The target was a nuclear transport factor 2 family protein from Actinomycetes, possibly one domain of it: MTVAEHTTGRFPAEAAVARYFAAIAGRDALAWAENFAADGRSEDPVGGEPVVGREALRAFQQGIFDAFPVMSLRPVTHYYGGHQAAVTWTGHVEADGRGADFDGVNTYEVGADGLIIRQKAFWDMAGVQQQLSQA

The starting design was a nanobody: QVQLQESGGGLVQPGGSLRLSCAASGFTFSGKYMYWVRQAPEKGLEWVSTISHDGSEIYYKESVKGRFTVSRDNAKNTLYLQMNSLKPEDAAQYYCATSDHPLLIFGSAYRGQGTQVTVSS

This is the structural model for those sequences.
């Protein structure tokens, strides 16, 4: 029996995850939405109504960019398994003298075509809302 | 068109109670997170409470936790805020709100005209 040499390779979800964060860093809502399958969905945060389909996703992400002239979302630790991923991240938003720093976890399910079928975000909604509030 | 109409504000003494209502129309109320926000004179908008579409997730600003209770009646398209043990610092114009995302509770949120809560001895 020939023992195949194991090499460190790219996971199927890796490119989709990279495109997800790159589109946010570039503030490119169209590129962000086109990284999803045609009927792809985002739950952000989990517990809310999902955003489904590329035009709804584009409009949703554009709305976030429009609301926060300063925004960053930076991946920290990546975990891959088959066509799925879990990625921890840190985030920052600022607008109109208000700001928040927060962190969370995203999960991704990626289709055979390399596009995101489902993305979920887990983060402390109340903590962020309190930071954005002014006393 | 999204329409939100708050009511139930008034003048109370410290320690008193008020119950605010918010009538909603023009959107699928039962599919949306709802928020209470408030604004005191010469201050910015301040988040007070969040409730998920089915009421299973409820969050409060720390200073009102234990004193305020948010609830919703999806059959009546109505959001409520029960405010007990009111303090002078709670005096504000209170707004119910909804938005496309919980980060968007200011600026791009939909809000009604608000209802005034005044707390004085």
């Amino acid at each position: 029996m020939t023992v195949a040499e194991h090499t460190t390779g790219r996971f199927p979800a890796e490119a989709a995850v990279a495109r997800y964060f790159a589109a946010i860093a570039g503030r490119d809502a169209l590129a962000w939405a086109e990284n999803f399958a045609a009927d792809g969905r985002s739950e952000d945060p989990v517990g809310g109504e999902p955003v489904v389909g590329r035009e709804a996703l584009r409009a949703f992400q554009q709305g976030i960019f429009d609301a926060f002239p300063v925004m960053s979302l930076r991946p920290v630790t990546h975990y891959y398994g088959g066509h799925q991923a879990a990625v921890t991240w840190t985030g920052h938003v600022e607008a109109d003298g208000r700001g928040a720093d927060f962190d969370g976890v995203n999960t991704y399910e990626v289709g055979a075509d390399g596009l995101i079928i489902r993305q979920k975000a887990f983060w402390d909604m109340a903590g962020v809302q309190q930071q954005l509030s002014q006393a | 068109q999204v329409q939100l109409q708050e009511s139930g504000g008034g003048l109370v003494q410290p320690g008193g109670s008020l119950r605010l209502s918010c009538a909603a129309s023009g959107f699928t109320f039962s599919g949306k997170y709802m928020y209470w926000v408030r604004q005191a004179p010469e201050k910015g908008l301040e988040w007070v409470s969040t409730i998920s579409h089915d009421g299973s997730e409820i969050y409060y600003k720390e200073s009102v936790k234990g004193r305020f209770t948010v609830s919703r009646d999806n059959a009546k398209n109505t959001l409520y805020l029960q405010m007990n043990s009111l303090k002078p610092e709670d005096a504000a114009q209170y707004y119910c709100a909804t938005s496309d995302h919980p980060l968007l509770i200011f600026g791009s949120a939909y809000r009604g005209q608000g209802t005034q809560v005044t707390v004085s001895s």

Numbering runs sequentially along each chain, without an antibody scheme. All structures and outcomes were computed, and nothing was measured in a lab.

The binder's CDR3 supplied the core of the interface. Its His101 to Leu104 covered a largely hydrophobic patch formed by target Pro45, Phe60, Ile64, Phe68, Trp123 and Met125, while its Phe106 rested against target Arg98, Leu132 and Ser133. Binder Trp47, Thr50 and Pro102 hydrogen-bonded to Gln129 on a target helix, and binder Tyr33 reached the target loop around Gly47.

## Round 1: K32F/F106L

With K32F/F106L, the design was predicted to bind far worse. Binder Lys32 had only grazed target Glu49, and phenylalanine found no steady partner there. The smaller Leu106 kept target Leu132 but lost Arg98 and Ser133, and binder Tyr33 lost its hydrogen bond to target Gly47. Reduced packing at 106 is a plausible cause, though the mutations were not separated. Both were dropped.

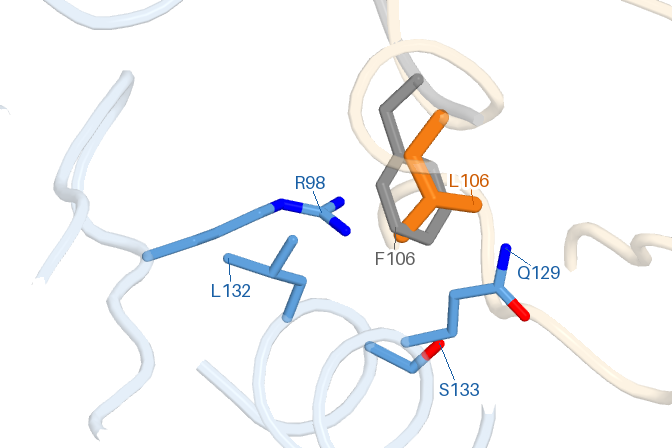
F106L with target Arg98, Leu132 and Ser133, showing the old side chain in gray, the new in orange and target residues in blue. The close-ups each come from a single predicted structure, whose polar contacts are dashed; the discussion ignores those that don't recur across predictions.

## Round 2: G107I/S108K

G107I/S108K was expected to give a stronger binder and became the working design. In CDR3, Gly107 had made no steady contact, whereas isoleucine settled against target Ala67 and Phe68. Binder position 108 traded a faint touch on target Ala67 for one on Gly63. The added hydrophobic packing may have outweighed the loss of binder Tyr33's hydrogen bond to target Gly47, but lysine could also have contributed.

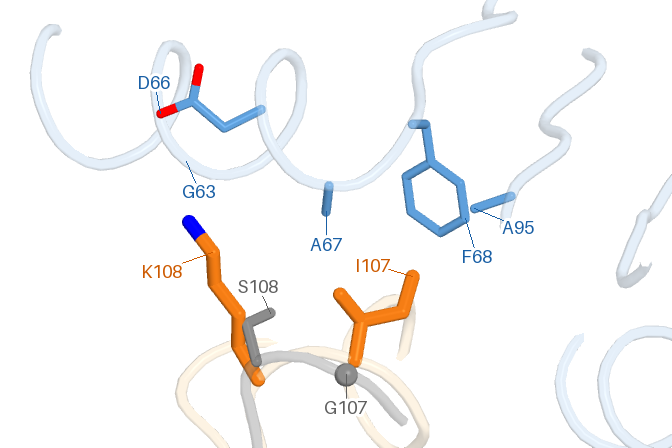
G107I/S108K with target Gly63, Asp66, Ala67 and Phe68.

## Round 3: D100E/I107G/K108E

Predicted binding worsened with D100E/I107G/K108E, which was set aside. Returning binder position 107 to glycine removed the packing against target Ala67 and Phe68, and Glu108 held no steady contact. Binder Glu100 brushed target Phe60, which aspartate had not, and binder Tyr33 regained its hydrogen bond, but these gains apparently did not compensate.

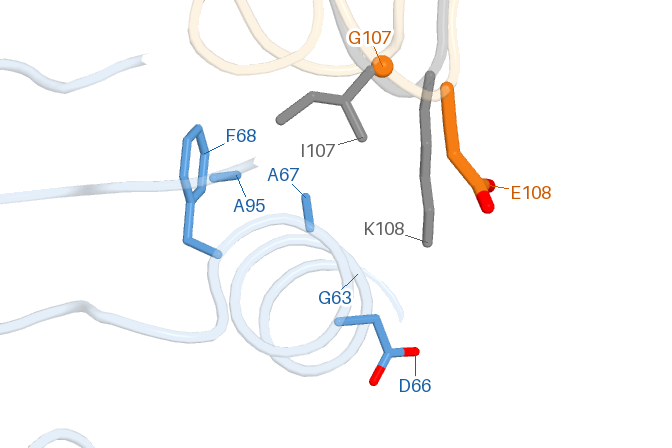
I107G/K108E with target Asp66, Ala67 and Phe68.

## Round 4: G31S

G31S left predicted binding about the same and was not kept. Glycine and serine at this CDR1 position both only skimmed target Glu49, consistent with a site on the rim of the interface.

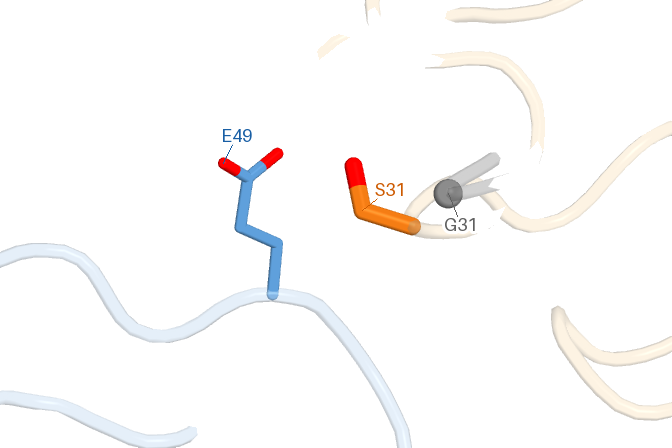
G31S with target Glu49.

## Round 5: L104M

The L104M variant was predicted to bind better and became the working design. Binder Leu104 had contacted target Ile64 alone, while methionine lay across Gly63, Ile64 and Ala67. Its longer, flexible side chain probably followed this helix more closely. Other contacts shifted too: binder Ile107 moved from target Phe68 to Ala95, and binder Tyr33 gained a hydrogen bond to the backbone of target Gly48.

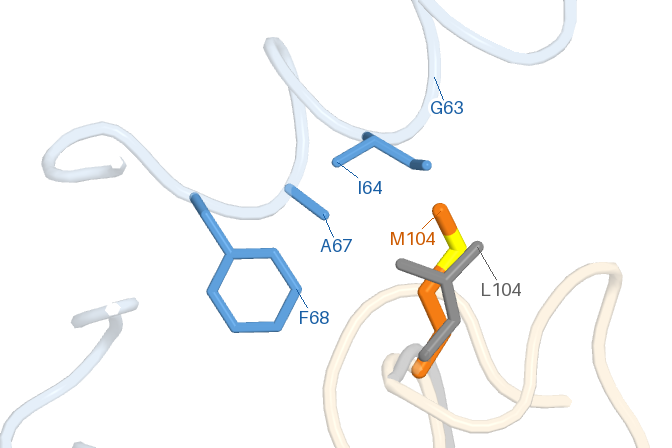
L104M with target Gly63, Ile64 and Ala67.

## Round 6: K108L

K108L was expected to make a much weaker binder, so lysine stayed. Both side chains lay against target Ala67, and that contact does not explain the drop. Elsewhere, binder His101 lost its hydrogen bond to the backbone of target Asp44. Removing a positive charge near target Asp66 may also have mattered.

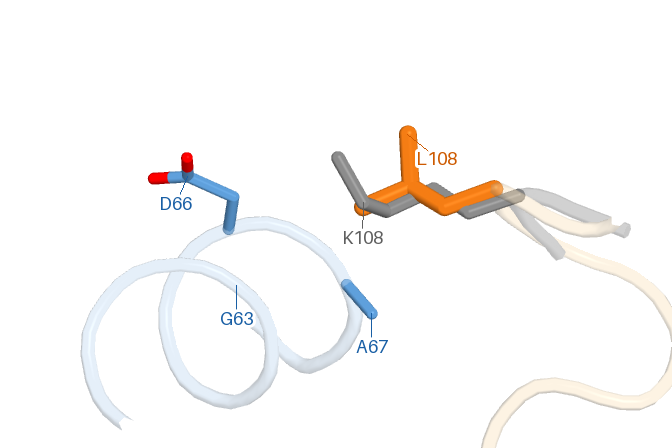
K108L with target Gly63, Asp66 and Ala67.

## Round 7: F106Y

F106Y was predicted to bind far worse and was discarded. Tyrosine kept the phenylalanine's contacts with target Arg98, Leu132 and Ser133 and added Gln129. However, the backbone of binder Leu45 lost its hydrogen bond to target Arg98, and binder Trp47 and Lys108 lost packing on target Gln130 and Ala67, respectively. Accommodating the extra hydroxyl may have disturbed how the binder sat.

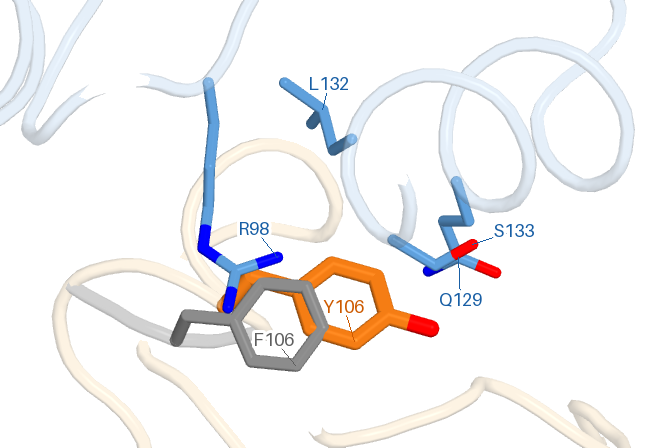
F106Y with target Arg98, Gln129, Leu132 and Ser133.

## Round 8: G31S/E57Q

G31S/E57Q improved predicted binding, and both mutations entered the working design. In CDR2, Glu57 had only brushed target Val46, Gly47 and Met125. Glutamine hydrogen-bonded to the Val46 backbone and rested on Gly47. Its amide can donate a hydrogen bond to a backbone carbonyl, which a charged glutamate cannot. Since G31S had been neutral on an earlier design and still only skimmed target Glu49, E57Q was the likelier source of the gain.

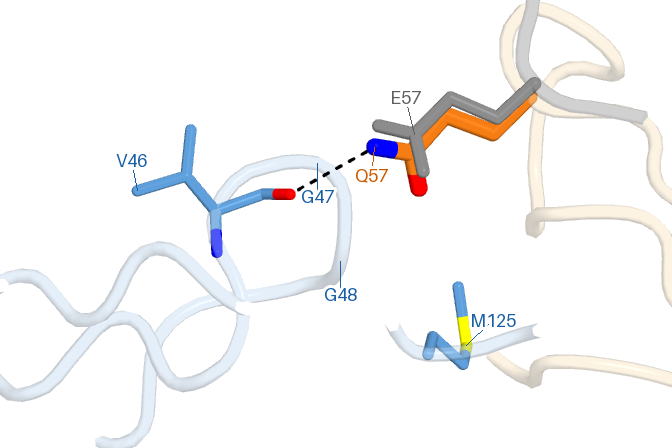
E57Q with target Val46, Gly47 and Met125.

## Round 9: Y33W/K108E

A much weaker binder was expected from Y33W/K108E, and the pair was not adopted. Binder Trp33 kept tyrosine's packing on target Gly48 and Met125 but lost the hydrogen bond to Gly48. Binder Lys108 had by now been lying against target Asp66 and Ala67, and glutamate left both. Repulsion from Asp66 is a reasonable inference, though this round could not divide the blame.

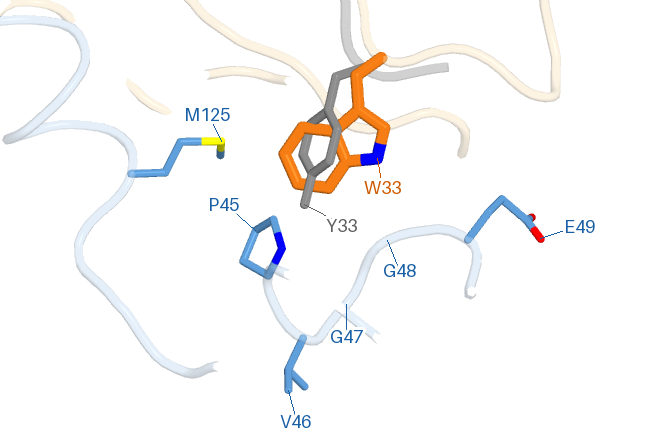
Y33W with target Gly47, Gly48 and Met125.

## Round 10: Y33W/S52N/I58K

Y33W/S52N/I58K was predicted to bind better and was carried forward. This time binder Trp33 spread over target Pro45 and Gly47 as well as Gly48 and Met125. Binder Asn52 hydrogen-bonded to the backbone of target Gly47, which serine had hardly reached, while binder position 58 made no steady contact before or after.

The hydrogen bonds from binder positions 33 and 57 were lost, so broader packing and the new bond probably more than replaced them. No single mutation can take the credit, but tryptophan's acceptance here pointed toward K108E as the main problem in round 9.

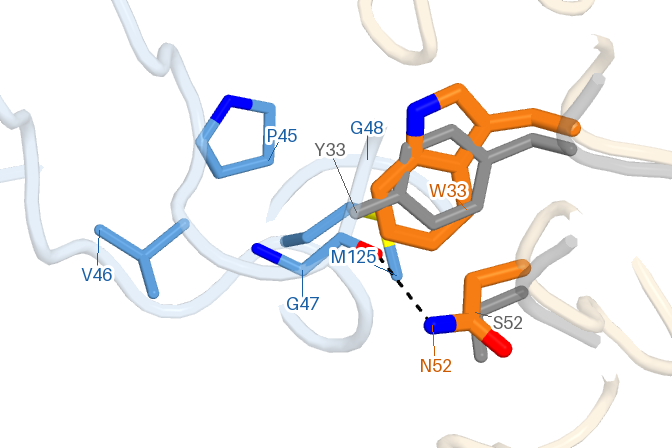
Y33W/S52N with target Pro45, Gly47, Gly48 and Met125.

## Round 11: T50I/L103Y

Predicted binding fell sharply with T50I/L103Y, and the working design stood. Isoleucine could not make binder Thr50's hydrogen bond to target Gln129, and binder Trp47 lost its bonds to target Gln129 and Ser133. Binder Tyr103 kept leucine's contacts with target Phe68 and Trp123, adding Ile64 and a backbone hydrogen bond to Gln129. The cost may have come from the disrupted polar network, from a hydroxyl in a hydrophobic patch, or from both.

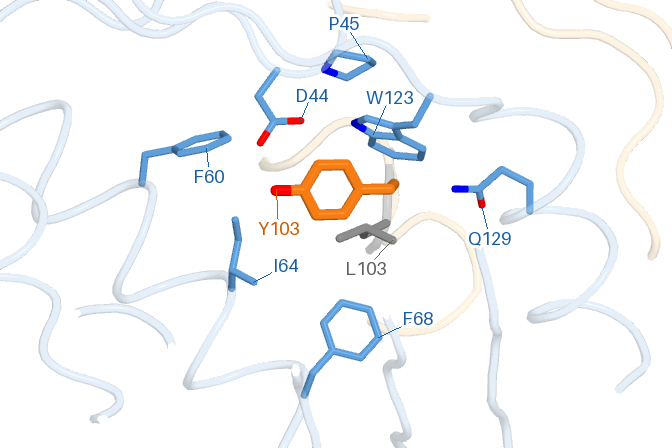
L103Y with target Ile64, Phe68, Trp123 and Gln129.

## Round 12: F106Y

On the updated working design, F106Y was again expected to be a far weaker binder and was dropped. Either ring contacted target Arg98, Leu132 and Ser133. The losses lay elsewhere: binder Trp47's backbone bond to target Ser133, and the packing of binder Ile105 and Lys108 on target Gln129 and Ala67, respectively. As in round 7, the hydroxyl seemed to unsettle the surrounding interface.

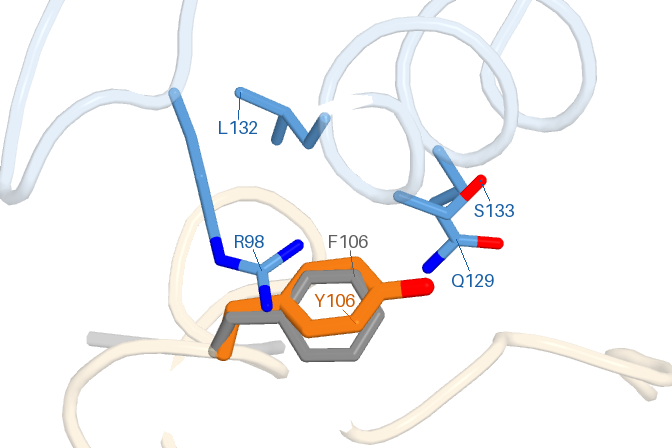
F106Y beside target Arg98, Leu132 and Ser133.

## Round 13: Y35K/F106Y

Y35K/F106Y was also predicted to bind far worse and was not kept. Binder position 35 only grazed target Gln129 as either residue. Tyr106 retained its partners, but binder Trp47 and Ile105 suffered the same losses as in round 12, and binder Met104 left target Ile64. F106Y could account for the drop by itself, leaving the effect of Y35K unknown.

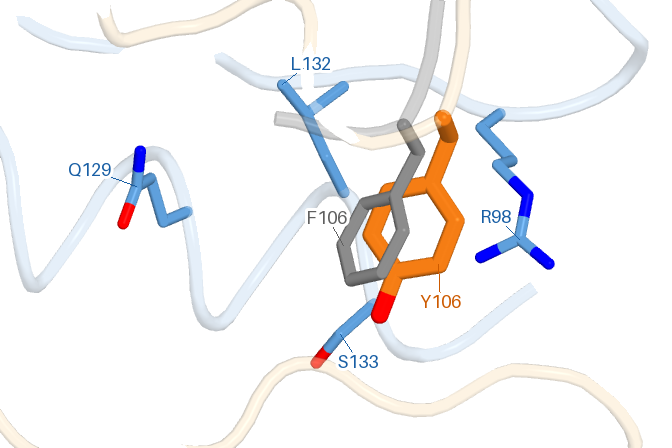
F106Y among target Arg98, Gln129, Leu132 and Ser133.

## Round 14: M104L/I107G/K108E

With M104L/I107G/K108E, a much weaker binder was expected, and the working design was unchanged. Binder Leu104 contacted target Ala67 and Phe68, where methionine had covered Ile64 and Ala67. Binder positions 107 and 108 lost all steady contact, giving up target Asp66, Ala67, Phe68 and Ala95 between them. As in round 3, this suggested that the end of CDR3 helped anchor the binder.

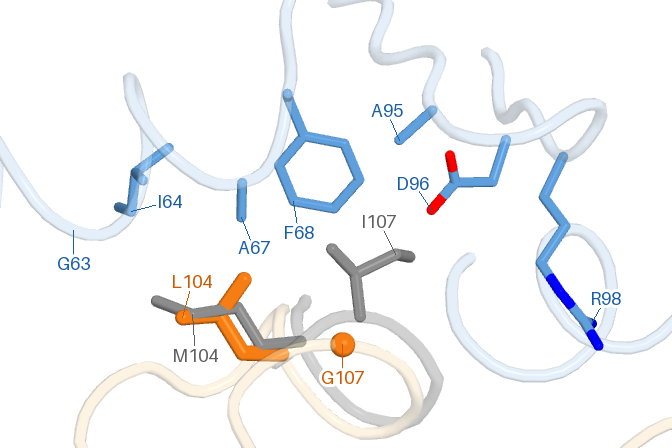
M104L/I107G with target Ile64, Ala67, Phe68 and Ala95.

## Round 15: M104S

M104S was predicted to bind worse, so methionine remained. Binder Met104 had packed against target Ile64 and Ala67, while serine only just reached Ala67 and Phe68. It was probably too short and polar to cover this hydrophobic face of the helix.

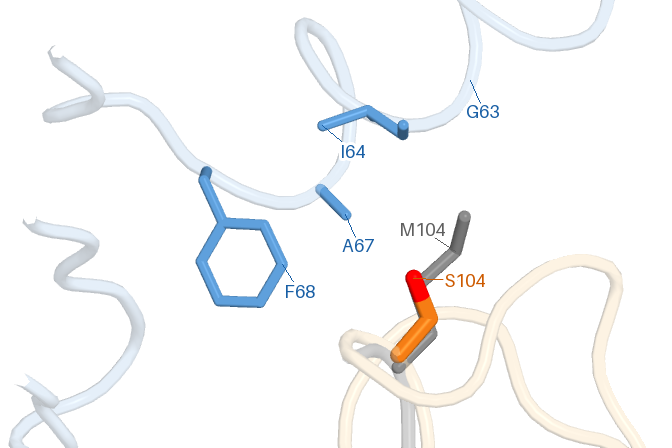
M104S with target Ile64, Ala67 and Phe68.

## The final design

The best design came from round 10 and was predicted to bind far better than the start, with a confidently modelled interface. It carried G31S/Y33W/S52N/E57Q/I58K/L104M/G107I/S108K.

Its sequence was: QVQLQESGGGLVQPGGSLRLSCAASGFTFSSKWMYWVRQAPEKGLEWVSTINHDGSQKYYKESVKGRFTVSRDNAKNTLYLQMNSLKPEDAAQYYCATSDHPLMIFIKAYRGQGTQVTVSS

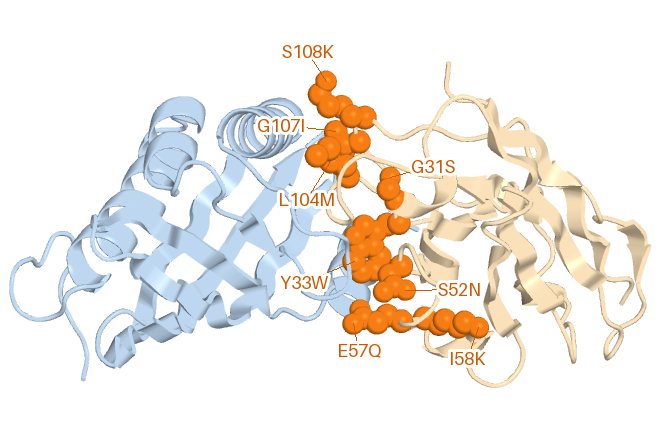
The whole final complex, with the target in pale blue, the binder in pale orange and side chains that differ from the start as orange spheres.

## What the target wants

The predictions favored hydrophobic CDR3 coverage of target Ile64, Ala67 and Phe68. Methionine did better than leucine or serine at binder position 104. Isoleucine appeared preferable to glycine at 107, although it never changed alone, and lysine was favored at 108, beside target Asp66. Binder His101, Pro102 and Leu103 filled the core, but their individual importance was not tested.

On the target helix around Gln129, the predictions favored keeping binder Phe106 and the hydrogen bonds from binder Trp47 and Thr50. At the target loop from Pro45 to Gly48, they favored a broad aromatic ring at binder position 33 and neutral amides at 52 and 57, all introduced in combinations.

The clearest mutations to avoid were F106Y, K108L and M104S, each of which weakened predicted binding alone. F106L, K108E, I107G, T50I and L103Y were also suspect, though they appeared only alongside other mutations.